The target is an Activator of Hsp90 ATPase-like protein from Gillisia, or possibly one domain of it. Its binding site is a largely acidic helical surface, bordered by loops and strands that supply hydrophobic side chains. The binder is a 126-residue nanobody, numbered sequentially along its chain rather than by an antibody scheme. All structures and binding outcomes described here are computational predictions, not measurements.

Target sequence: MKVLKFSTEINATREKVWEVLWDEESYKKWIKPFSNGDLKTISDWKEGASITFMDSKGNGMQSKINKMSPPETMVFQHLKEIKNGEVQPSTPETKKWEGALESYNLTEKNAITSLLVKMDTSKEHEDFFNESFPKALKIVKDLAEEN

Starting design: QVQLQESGGGLVQAGGSLRLSCAASERTSSIRAMGWFRQGPGKEREFAAAIYQSRNFTYYADSVKGRFTISRDNDKNTVYLQMNSLKPDDTAVYYCAARVSKEPGDPLDPSVYDYWGQGTQVTVSS

This is the structural model for those sequences.
């Protein structure tokens, strides 16, 4: 797997950016480039807890919240594919990305928040994330900079 | 309308502990976050701690981090502030606040909170 990196500078506090990222209302807005807003989450939202990302067709990902330190760091570890509401067994294809990390790191300096996203990505998904993440981060920035 | 009832304030010696409670009159998912602010003698009201009801996110002011713990009762609209290793500088009126707005906002900013309690006095003697 390869690590993709995406970053943006946001004129808002880390705490406001954290809320935009993870609060349900703003989350569904900024994830649109990945799923047209059709993705929901099922989780207790605690470090170590499972988190399921799933669309209305029952397709998605079973993952783990590997680290959660508001307002600094969120790390997901992606574990299994879900098809039609069912967690799928490992295959040679899924083993290429099983255990992939997706991290969001916020640092604040001079009232500006730097958001750094790192995504472990297989080669076949690089183009999708290289197109989608910049669009998503622009939405995060716009929402966080609104009054 | 949300009404907030604080309890648990009082007098304690430096190094001691107190636990504050705040009960919200509405048992509703409309409360997105609850927080504690404090106002010391001759000082401005300042942020102490906050917790999100649905996401379990917690935030702390630097001055209380590691000594204070905010938590909630999952079956009740009640938030607690466990205050350990208290110092004379922690002397203040502690206010509970609740936020119901769906607009993004800084949980450390008092202006994003819609409802406030009457406050409870905490006095830390040396």
């Amino acid at each position: 797997m390869k690590v993709l990196k995406f970053s943006t500078e946001i004129n808002a506090t880390r705490e406001k950016v954290w809320e935009v990222l993870w609060d349900e209302e703003s989350y569904k807005k900024w994830i649109k480039p990945f799923s047209n807003g059709d993705l929901k989450t099922i989780s207790d939202w605690k470090e170590g807890a499972s988190i399921t990302f799933m669309d209305s067709k029952g397709n998605g990902m079973q993952s783990k919240i590997n680290k959660m330190s508001p307002p600094e760091t969120m790390v997901f570890q992606h574990l299994k594919e879900i098809k039609n509401g069912e967690v799928q067994p490992s295959t040679p294809e899924t083993k290429k990305w099983e255990g992939a990390l997706e991290s969001y790191n916020l640092t604040e300096k001079n009232a500006i928040t730097s958001l750094l996203v790192k995504m472990d990505t297989s080669k076949e998904h690089e183009d999708f994330f290289n197109e989608s993440f910049p669009k998503a981060l622009k939405i995060v920035k716009d929402l966080a900079e609104e009054n | 309308q949300v009404q907030l009832q604080e309890s648990g304030g009082g007098l304690v010696q430096a190094g001691g502990s107190l636990r504050l409670s705040c009960a919200a009159s509405e048992r509703t998912s409309s409360i997105r976050a609850m927080g504690w602010f404090r106002q010391g003698p001759g000082k401005e009201r300042e942020f102490a701690a906050a917790i999100y009801q649905s996401r379990n996110f917690t935030y702390y002011a630097d001055s209380v981090k590691g000594r204070f713990t905010i938590s909630r009762d999952n079956d009740k609209n009640t938030v607690y502030l466990q205050m350990n290793s208290l110092k004379p500088d922690d002397t203040a009126v502690y206010y509970c606040a609740a936020r119901v707005s769906k607009e993004p906002g800084d949980p450390l900013d008092p202006s994003v909170y819609d409802y406030w309690g009457q406050g409870t006095q905490v006095t830390v003697s040396s």

In the starting design, CDR1 and CDR3 form salt bridges with the target's Glu19, and CDR1 also pairs with Asp23. CDR2 lies against the target's Trp18, Trp22, Trp45, Met68, Pro70 and Pro71, while CDR3 runs past Thr13, Glu15 and Val20. Each variant is made from and compared with the working design, the best found up to that point.

The first variant carries p.Leu108Tyr in CDR3, and predicted binding is much weaker. The binder's Leu108 rests against the target's Glu15, whereas with tyrosine the complex cannot be placed reliably. The larger, rigid ring may not fit where leucine does. Leu108 is retained.

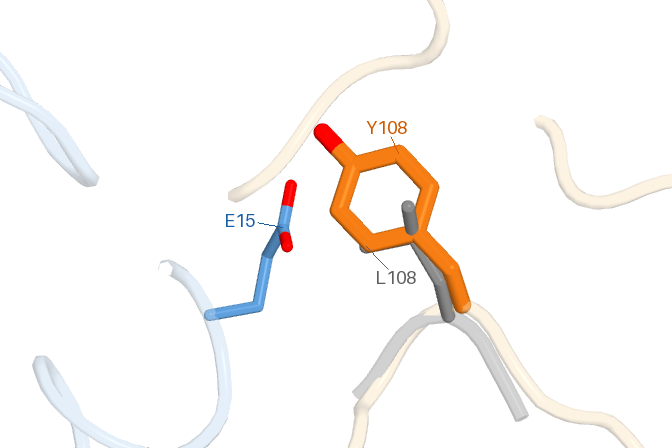
The p.Leu108Tyr change beside target Glu15, with the old side chain in gray, the new one in orange and target residues in blue, as in all close-ups. The close-ups each come from a single predicted structure, whose polar contacts are dashed; the discussion ignores those that don't recur across predictions.

With p.Asp106Gln, also in CDR3, the modelled interface deteriorates. The binder's Asp106 hydrogen-bonds to the target's Thr13 but sits near the like-charged Glu15. Glutamine removes that charge, yet gives no dependable binding mode, suggesting that the short side chain's hydrogen bond matters more than the repulsion. The change is not kept.

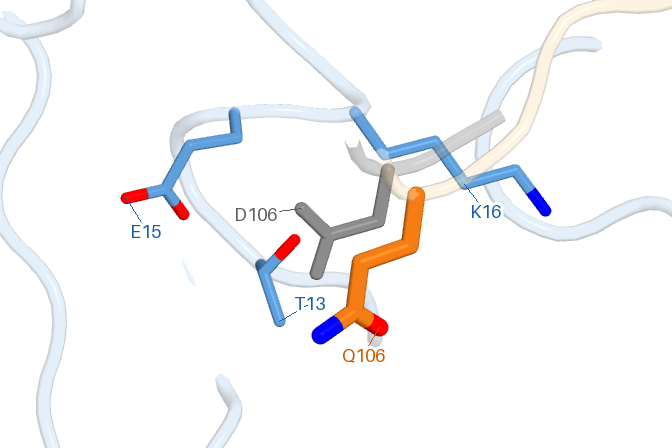
The p.Asp106Gln change with target Thr13, Glu15 and Lys16.

Combining p.Arg55Tyr and p.Asn56Leu in CDR2 gives a variant expected to be a much weaker binder. The binder's Arg55 hydrogen-bonds to the backbone of target Trp22 and lies against Glu24 and Trp45, while its neighbour Asn56 makes no lasting contact. The variant's placement is uncertain. Loss of the arginine is a plausible cause, but the changes are not separated, and both are dropped.

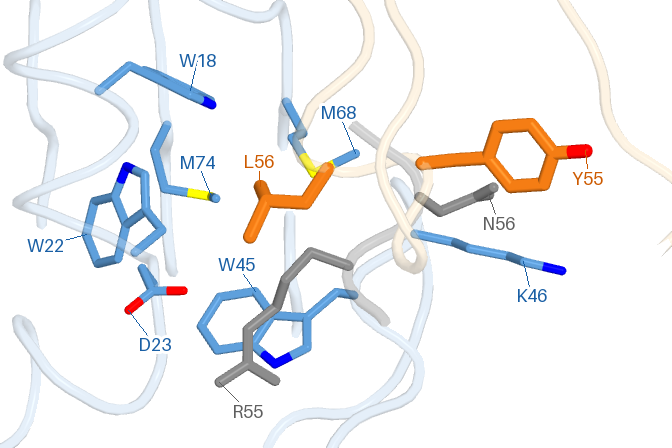
The p.Arg55Tyr and p.Asn56Leu changes with target Trp18, Trp22, Asp23, Trp45, Lys46, Met68 and Met74.

The pair p.Phe57Ser and p.Arg99Trp is far inferior by the score. In CDR2, Phe57 nestles among the target's Trp18, Trp22, Trp45 and Met68, and in CDR3, Arg99 forms a salt bridge with target Glu19. Serine is too small to cover that hydrophobic patch, and tryptophan has no charge to pair with glutamate. Either loss could explain why no convincing complex emerges, and neither change is kept.

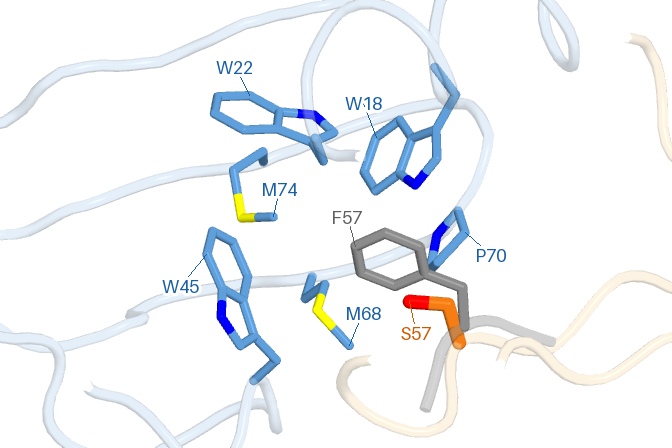
The p.Phe57Ser change, laid onto the earlier design's pose, with target Trp18, Trp22, Trp45, Met68, Pro70 and Met74.

After p.Gly105Trp in CDR3, predicted binding is essentially unchanged. The binder's Gly105 hydrogen-bonds through its backbone to target Glu19, whereas tryptophan only grazes Lys16 and Glu19. The binder's Arg32 and Arg99 lose their salt bridges to Glu19, while its Tyr59 gains a hydrogen bond and packing there, perhaps in compensation. The working design stays the same.

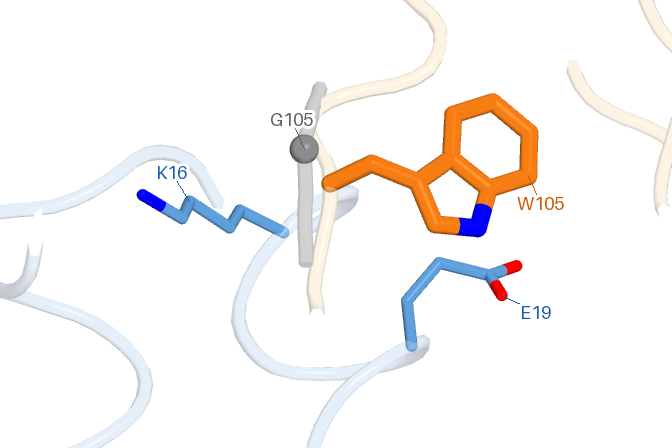
The p.Gly105Trp change with target Lys16 and Glu19.

In CDR1, p.Arg32Tyr makes predicted binding weaker. The binder's Arg32 forms salt bridges with the target's Glu19 and Asp23, which neutral tyrosine cannot do, and the variant has no well-defined position on the target. This acidic pair appears to favor a positive partner. Tyrosine is not adopted.

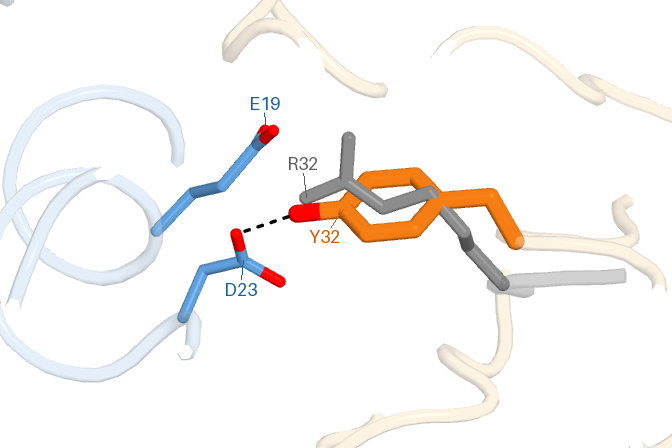
The p.Arg32Tyr change with target Glu19 and Asp23.

With p.Pro107Val in CDR3, the modelled interface improves greatly. The binder's Pro107 sits against target Glu15, which valine only brushes. Elsewhere in the binder, Asn56 gains a hydrogen bond to the backbone of target Asp44, while Arg55 loses its packing with Glu24 and Tyr59 with Trp18. These contacts do not readily explain so large a gain, although removing proline's backbone constraint may let the loop settle differently. This variant becomes the working design.

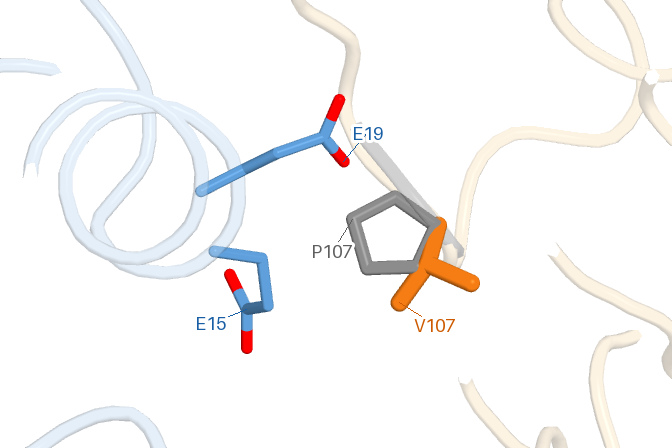
The p.Pro107Val change with target Glu15 and Glu19.

A variant with p.Tyr52Ile in CDR2 and p.Gly105Ala in CDR3 is comparable by the score. In the working design, Tyr52 lies against the target's Glu19 and Asp23 and hydrogen-bonds to the latter, while isoleucine scarcely reaches Glu19. Alanine gives up the backbone hydrogen bond of Gly105 and only skims target Glu15, Lys16 and Glu19. The binder also loses the Asn56 hydrogen bond and the Arg99 salt bridge, but gains packing of Arg55 on target Glu24 and of Tyr59 on Pro71. The pair is not carried forward.

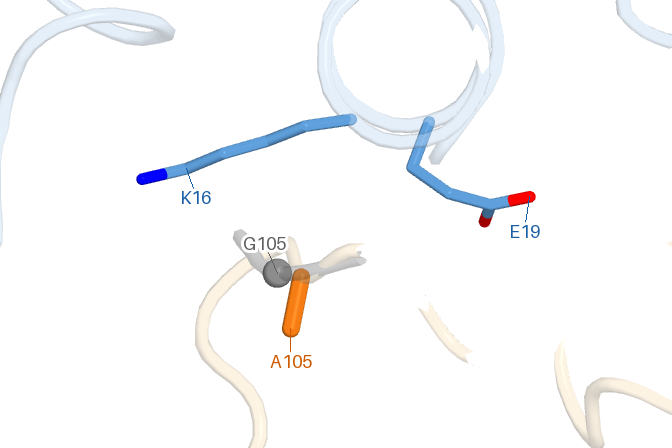
The p.Gly105Ala change with target Lys16 and Glu19.

The p.Tyr52Arg variant is expected to be a far weaker binder. Tyrosine's contacts with target Glu19 and Asp23 give way to a complex too uncertain to interpret. Arginine might seem suited to these acids, but the binder's Arg32 and Arg99 already engage them, so another positive charge may crowd the site. Tyr52 stays.

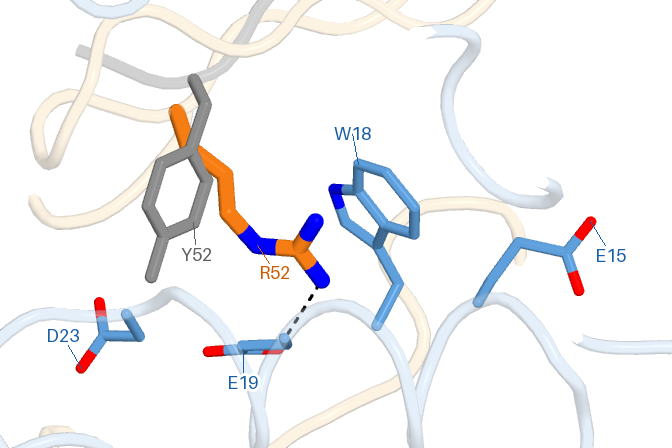
The p.Tyr52Arg change with target Glu15, Trp18, Glu19 and Asp23.

With p.Arg32Lys, predicted binding is stronger. Lysine preserves the salt bridges to the target's Glu19 and Asp23 and adds packing against Glu19. The binder's Tyr59 also gains contact with target Pro71, and its Pro104 with Lys16. Taken with the tyrosine result, this suggests that position 32 benefits from a positive charge and that the slimmer lysine fits better. Lys32 joins Val107 in the working design.

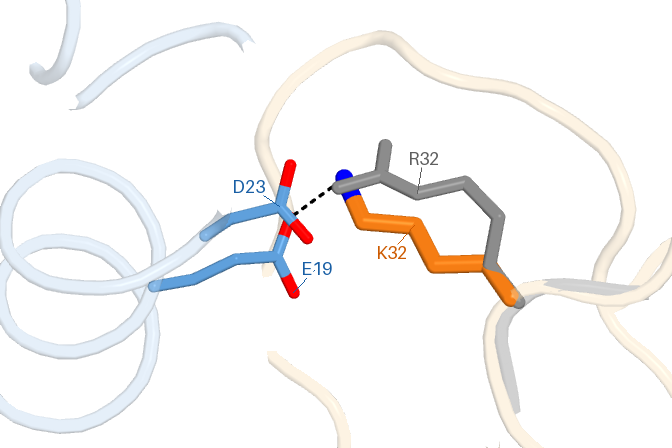
The p.Arg32Lys change with target Glu19 and Asp23.

When p.Arg55Gly is combined with p.Glu103Val, the modelled interface deteriorates sharply. Glycine removes the side chain that reaches the target's Trp22 backbone, Glu24 and Trp45, while valine removes a CDR3 charge near target Glu146. No reliable arrangement is found. Relieving repulsion would be expected to help, so suspicion again falls on the loss of Arg55, though it is not tested alone. Both changes are discarded.

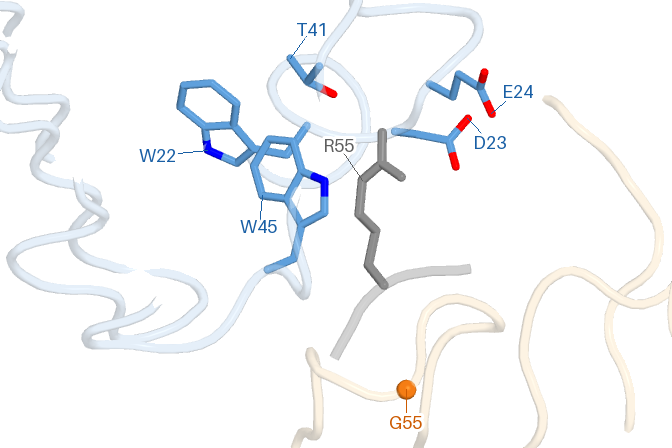
The p.Arg55Gly change, laid onto the earlier design's pose, with target Trp22, Asp23, Glu24, Thr41 and Trp45.

Applied to the design containing Lys32, p.Tyr52Arg is far inferior by the score. Here the binder's Tyr52 hydrogen-bonds to and rests on target Glu19, and arginine again leaves the complex poorly defined. The penalty thus appears with either basic residue at position 32, and the change is set aside.

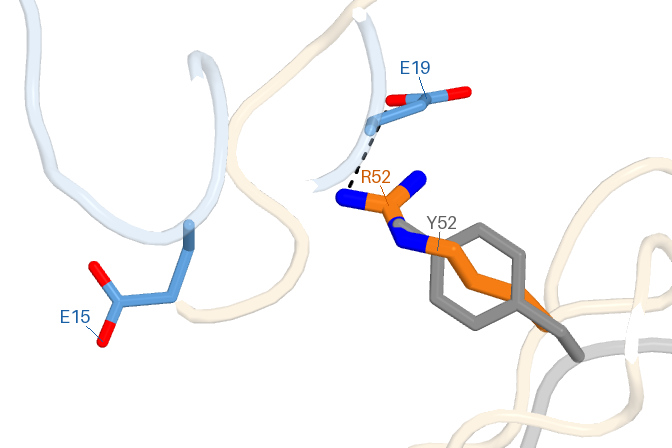
The p.Tyr52Arg change with target Glu15 and Glu19.

For p.Asp106Phe, predicted binding is much weaker. The binder's Asp106 both hydrogen-bonds to and packs against target Thr13. Phenylalanine cannot make that hydrogen bond and brings a bulky ring to a polar spot, which may explain the lack of a credible binding mode. Aspartate remains.

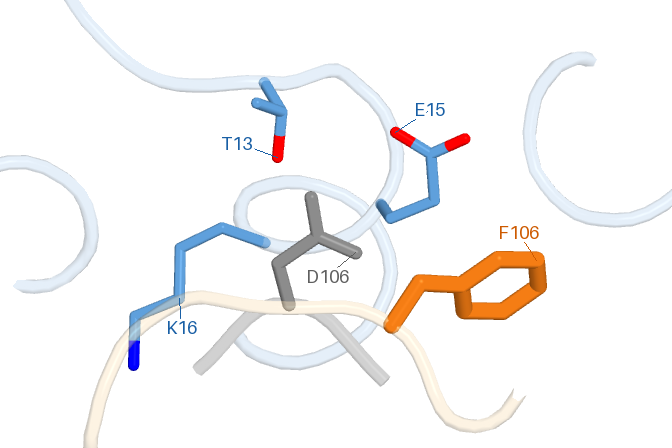
The p.Asp106Phe change with target Thr13, Glu15 and Lys16.

The modelled interface deteriorates markedly with p.Pro104Lys in CDR3. The binder's Pro104 lies against the target's Lys16 and Val20, while the lysine variant cannot be positioned with confidence. A positive charge beside Lys16, loss of a compact nonpolar contact or a looser loop could each contribute. Proline is retained.

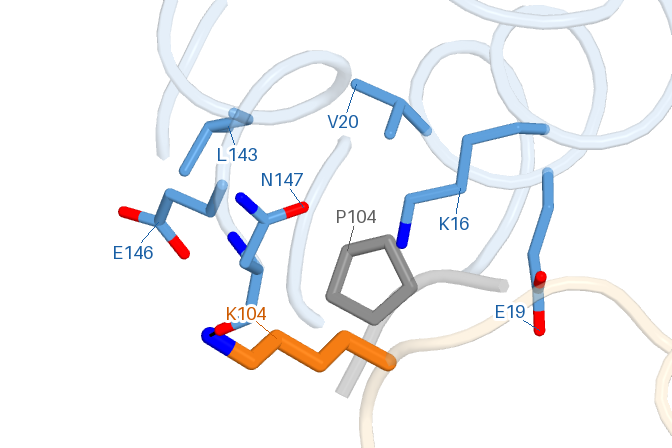
The p.Pro104Lys change with target Lys16, Glu19, Val20, Leu143, Glu146 and Asn147.

The p.Tyr52Phe variant is expected to bind about as well as the working design. Phenylalanine keeps the packing against target Glu19 but loses the hydrogen bond, and the binder's Val107 gains contact with target Glu15. The hydroxyl group therefore seems dispensable. With no clear gain, tyrosine stays.

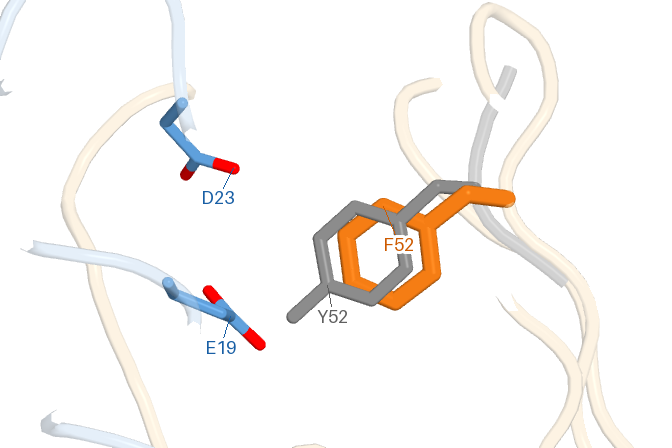
The p.Tyr52Phe change with target Glu19 and Asp23.

With p.Asp106Arg, the design is expected to be a much weaker binder. Arginine could in principle pair with target Glu15, but it displaces the aspartate that engages Thr13, and no trustworthy complex results. Neutral, aromatic and basic replacements all fare worse here, suggesting that aspartate's short reach and hydrogen-bond geometry are what matter. Asp106 is kept.

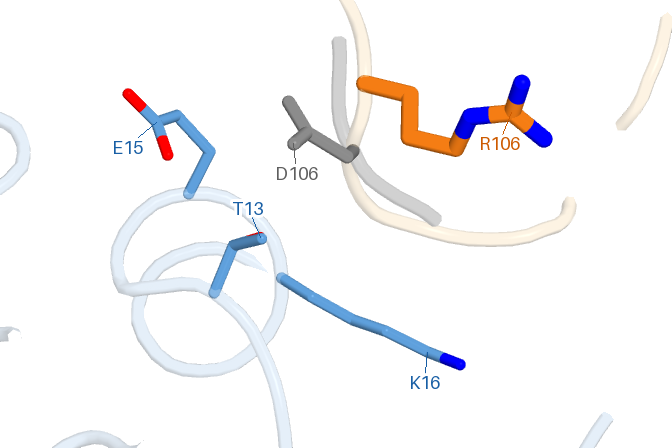
The p.Asp106Arg change with target Thr13, Glu15 and Lys16.

After p.Tyr52Leu, the modelled interface holds roughly level. Leucine still rests on target Glu19, without tyrosine's hydrogen bond. The binder's Ser54 gains a hydrogen bond and packing with target Asp23, and its Pro104 meets Glu19, while the Lys32 salt bridges and the Asn56 hydrogen bond disappear. Position 52 evidently does not require a ring, but the working design is unchanged.

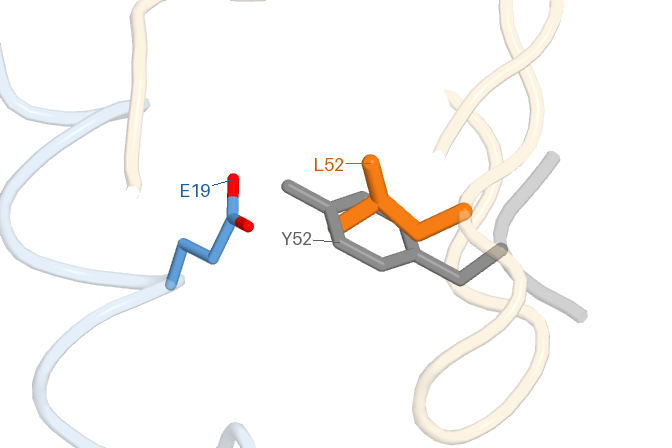
The p.Tyr52Leu change with target Glu19.

Together, p.Glu103Lys and p.Gly105Ala give a variant that is superior by the score. The binder's Glu103 sits near the like-charged target Glu146, whereas lysine hydrogen-bonds to the backbone of Asn147. Alanine trades the backbone hydrogen bond to target Glu19 for glancing contact with Glu15, Lys16 and Glu19. The binder's Tyr52 shifts its hydrogen bond from Glu19 to Asp23, where it also packs, and Lys32 loses its salt bridge to Glu19. Charge reversal is an appealing explanation, but neither change is tested alone. Both are carried forward.

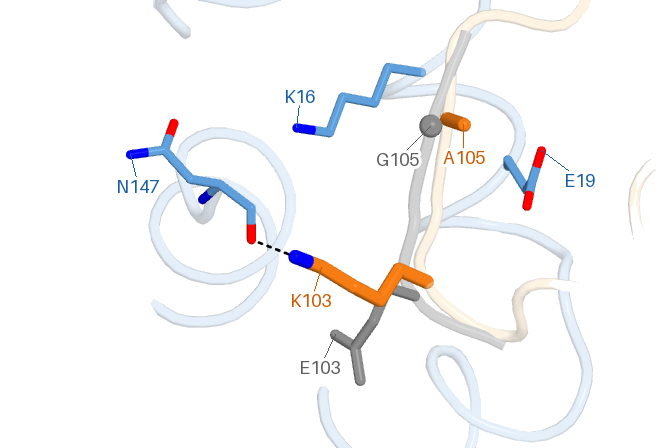
The p.Glu103Lys and p.Gly105Ala changes with target Lys16, Glu19 and Asn147.

This variant is the best overall, carrying p.Arg32Lys, p.Glu103Lys, p.Gly105Ala and p.Pro107Val. Its interface is modelled with confidence, and its predicted binding is much stronger than that of the starting design.

Final design: QVQLQESGGGLVQAGGSLRLSCAASERTSSIKAMGWFRQGPGKEREFAAAIYQSRNFTYYADSVKGRFTISRDNDKNTVYLQMNSLKPDDTAVYYCAARVSKKPADVLDPSVYDYWGQGTQVTVSS

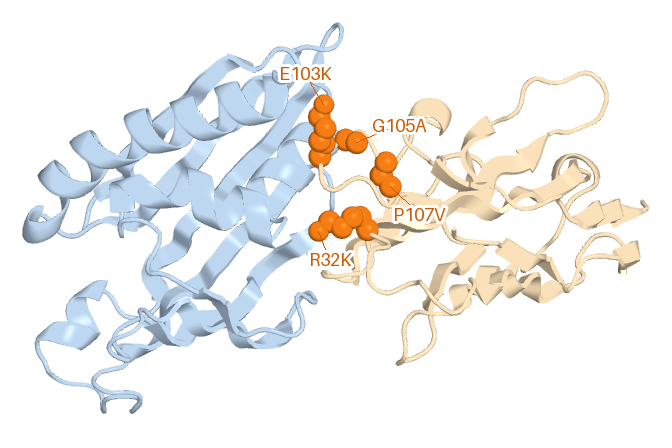
The whole final complex, with the target in pale blue, the binder in pale orange and side chains that differ from the start as orange spheres.

The predictions favor a binder that meets the target's Glu19 and Asp23 with positive side chains, here Arg99 and Lys32, alongside an uncharged residue at position 52, where tyrosine, phenylalanine and leucine perform similarly. In CDR2, Phe57 covers the target's Trp18, Trp22, Trp45, Met68 and Pro70, Tyr59 lies against Glu15, Pro70 and Pro71, and Arg55 reaches the Trp22 backbone. The case for keeping Arg55, Phe57 and Arg99 rests on their contacts and on paired changes only.

In CDR3, the predictions favor Asp106 against target Thr13, compact Pro104 against Val20, Leu108 against Glu15, and valine over proline at position 107. Position 105 tolerates both small and large residues, and Lys103 near the target's C-terminus is favored in combination with Ala105. They disfavor aromatic replacements at binder positions 32, 106 and 108, and added positive charge at 52, 104 or 106, despite the acidity of the site.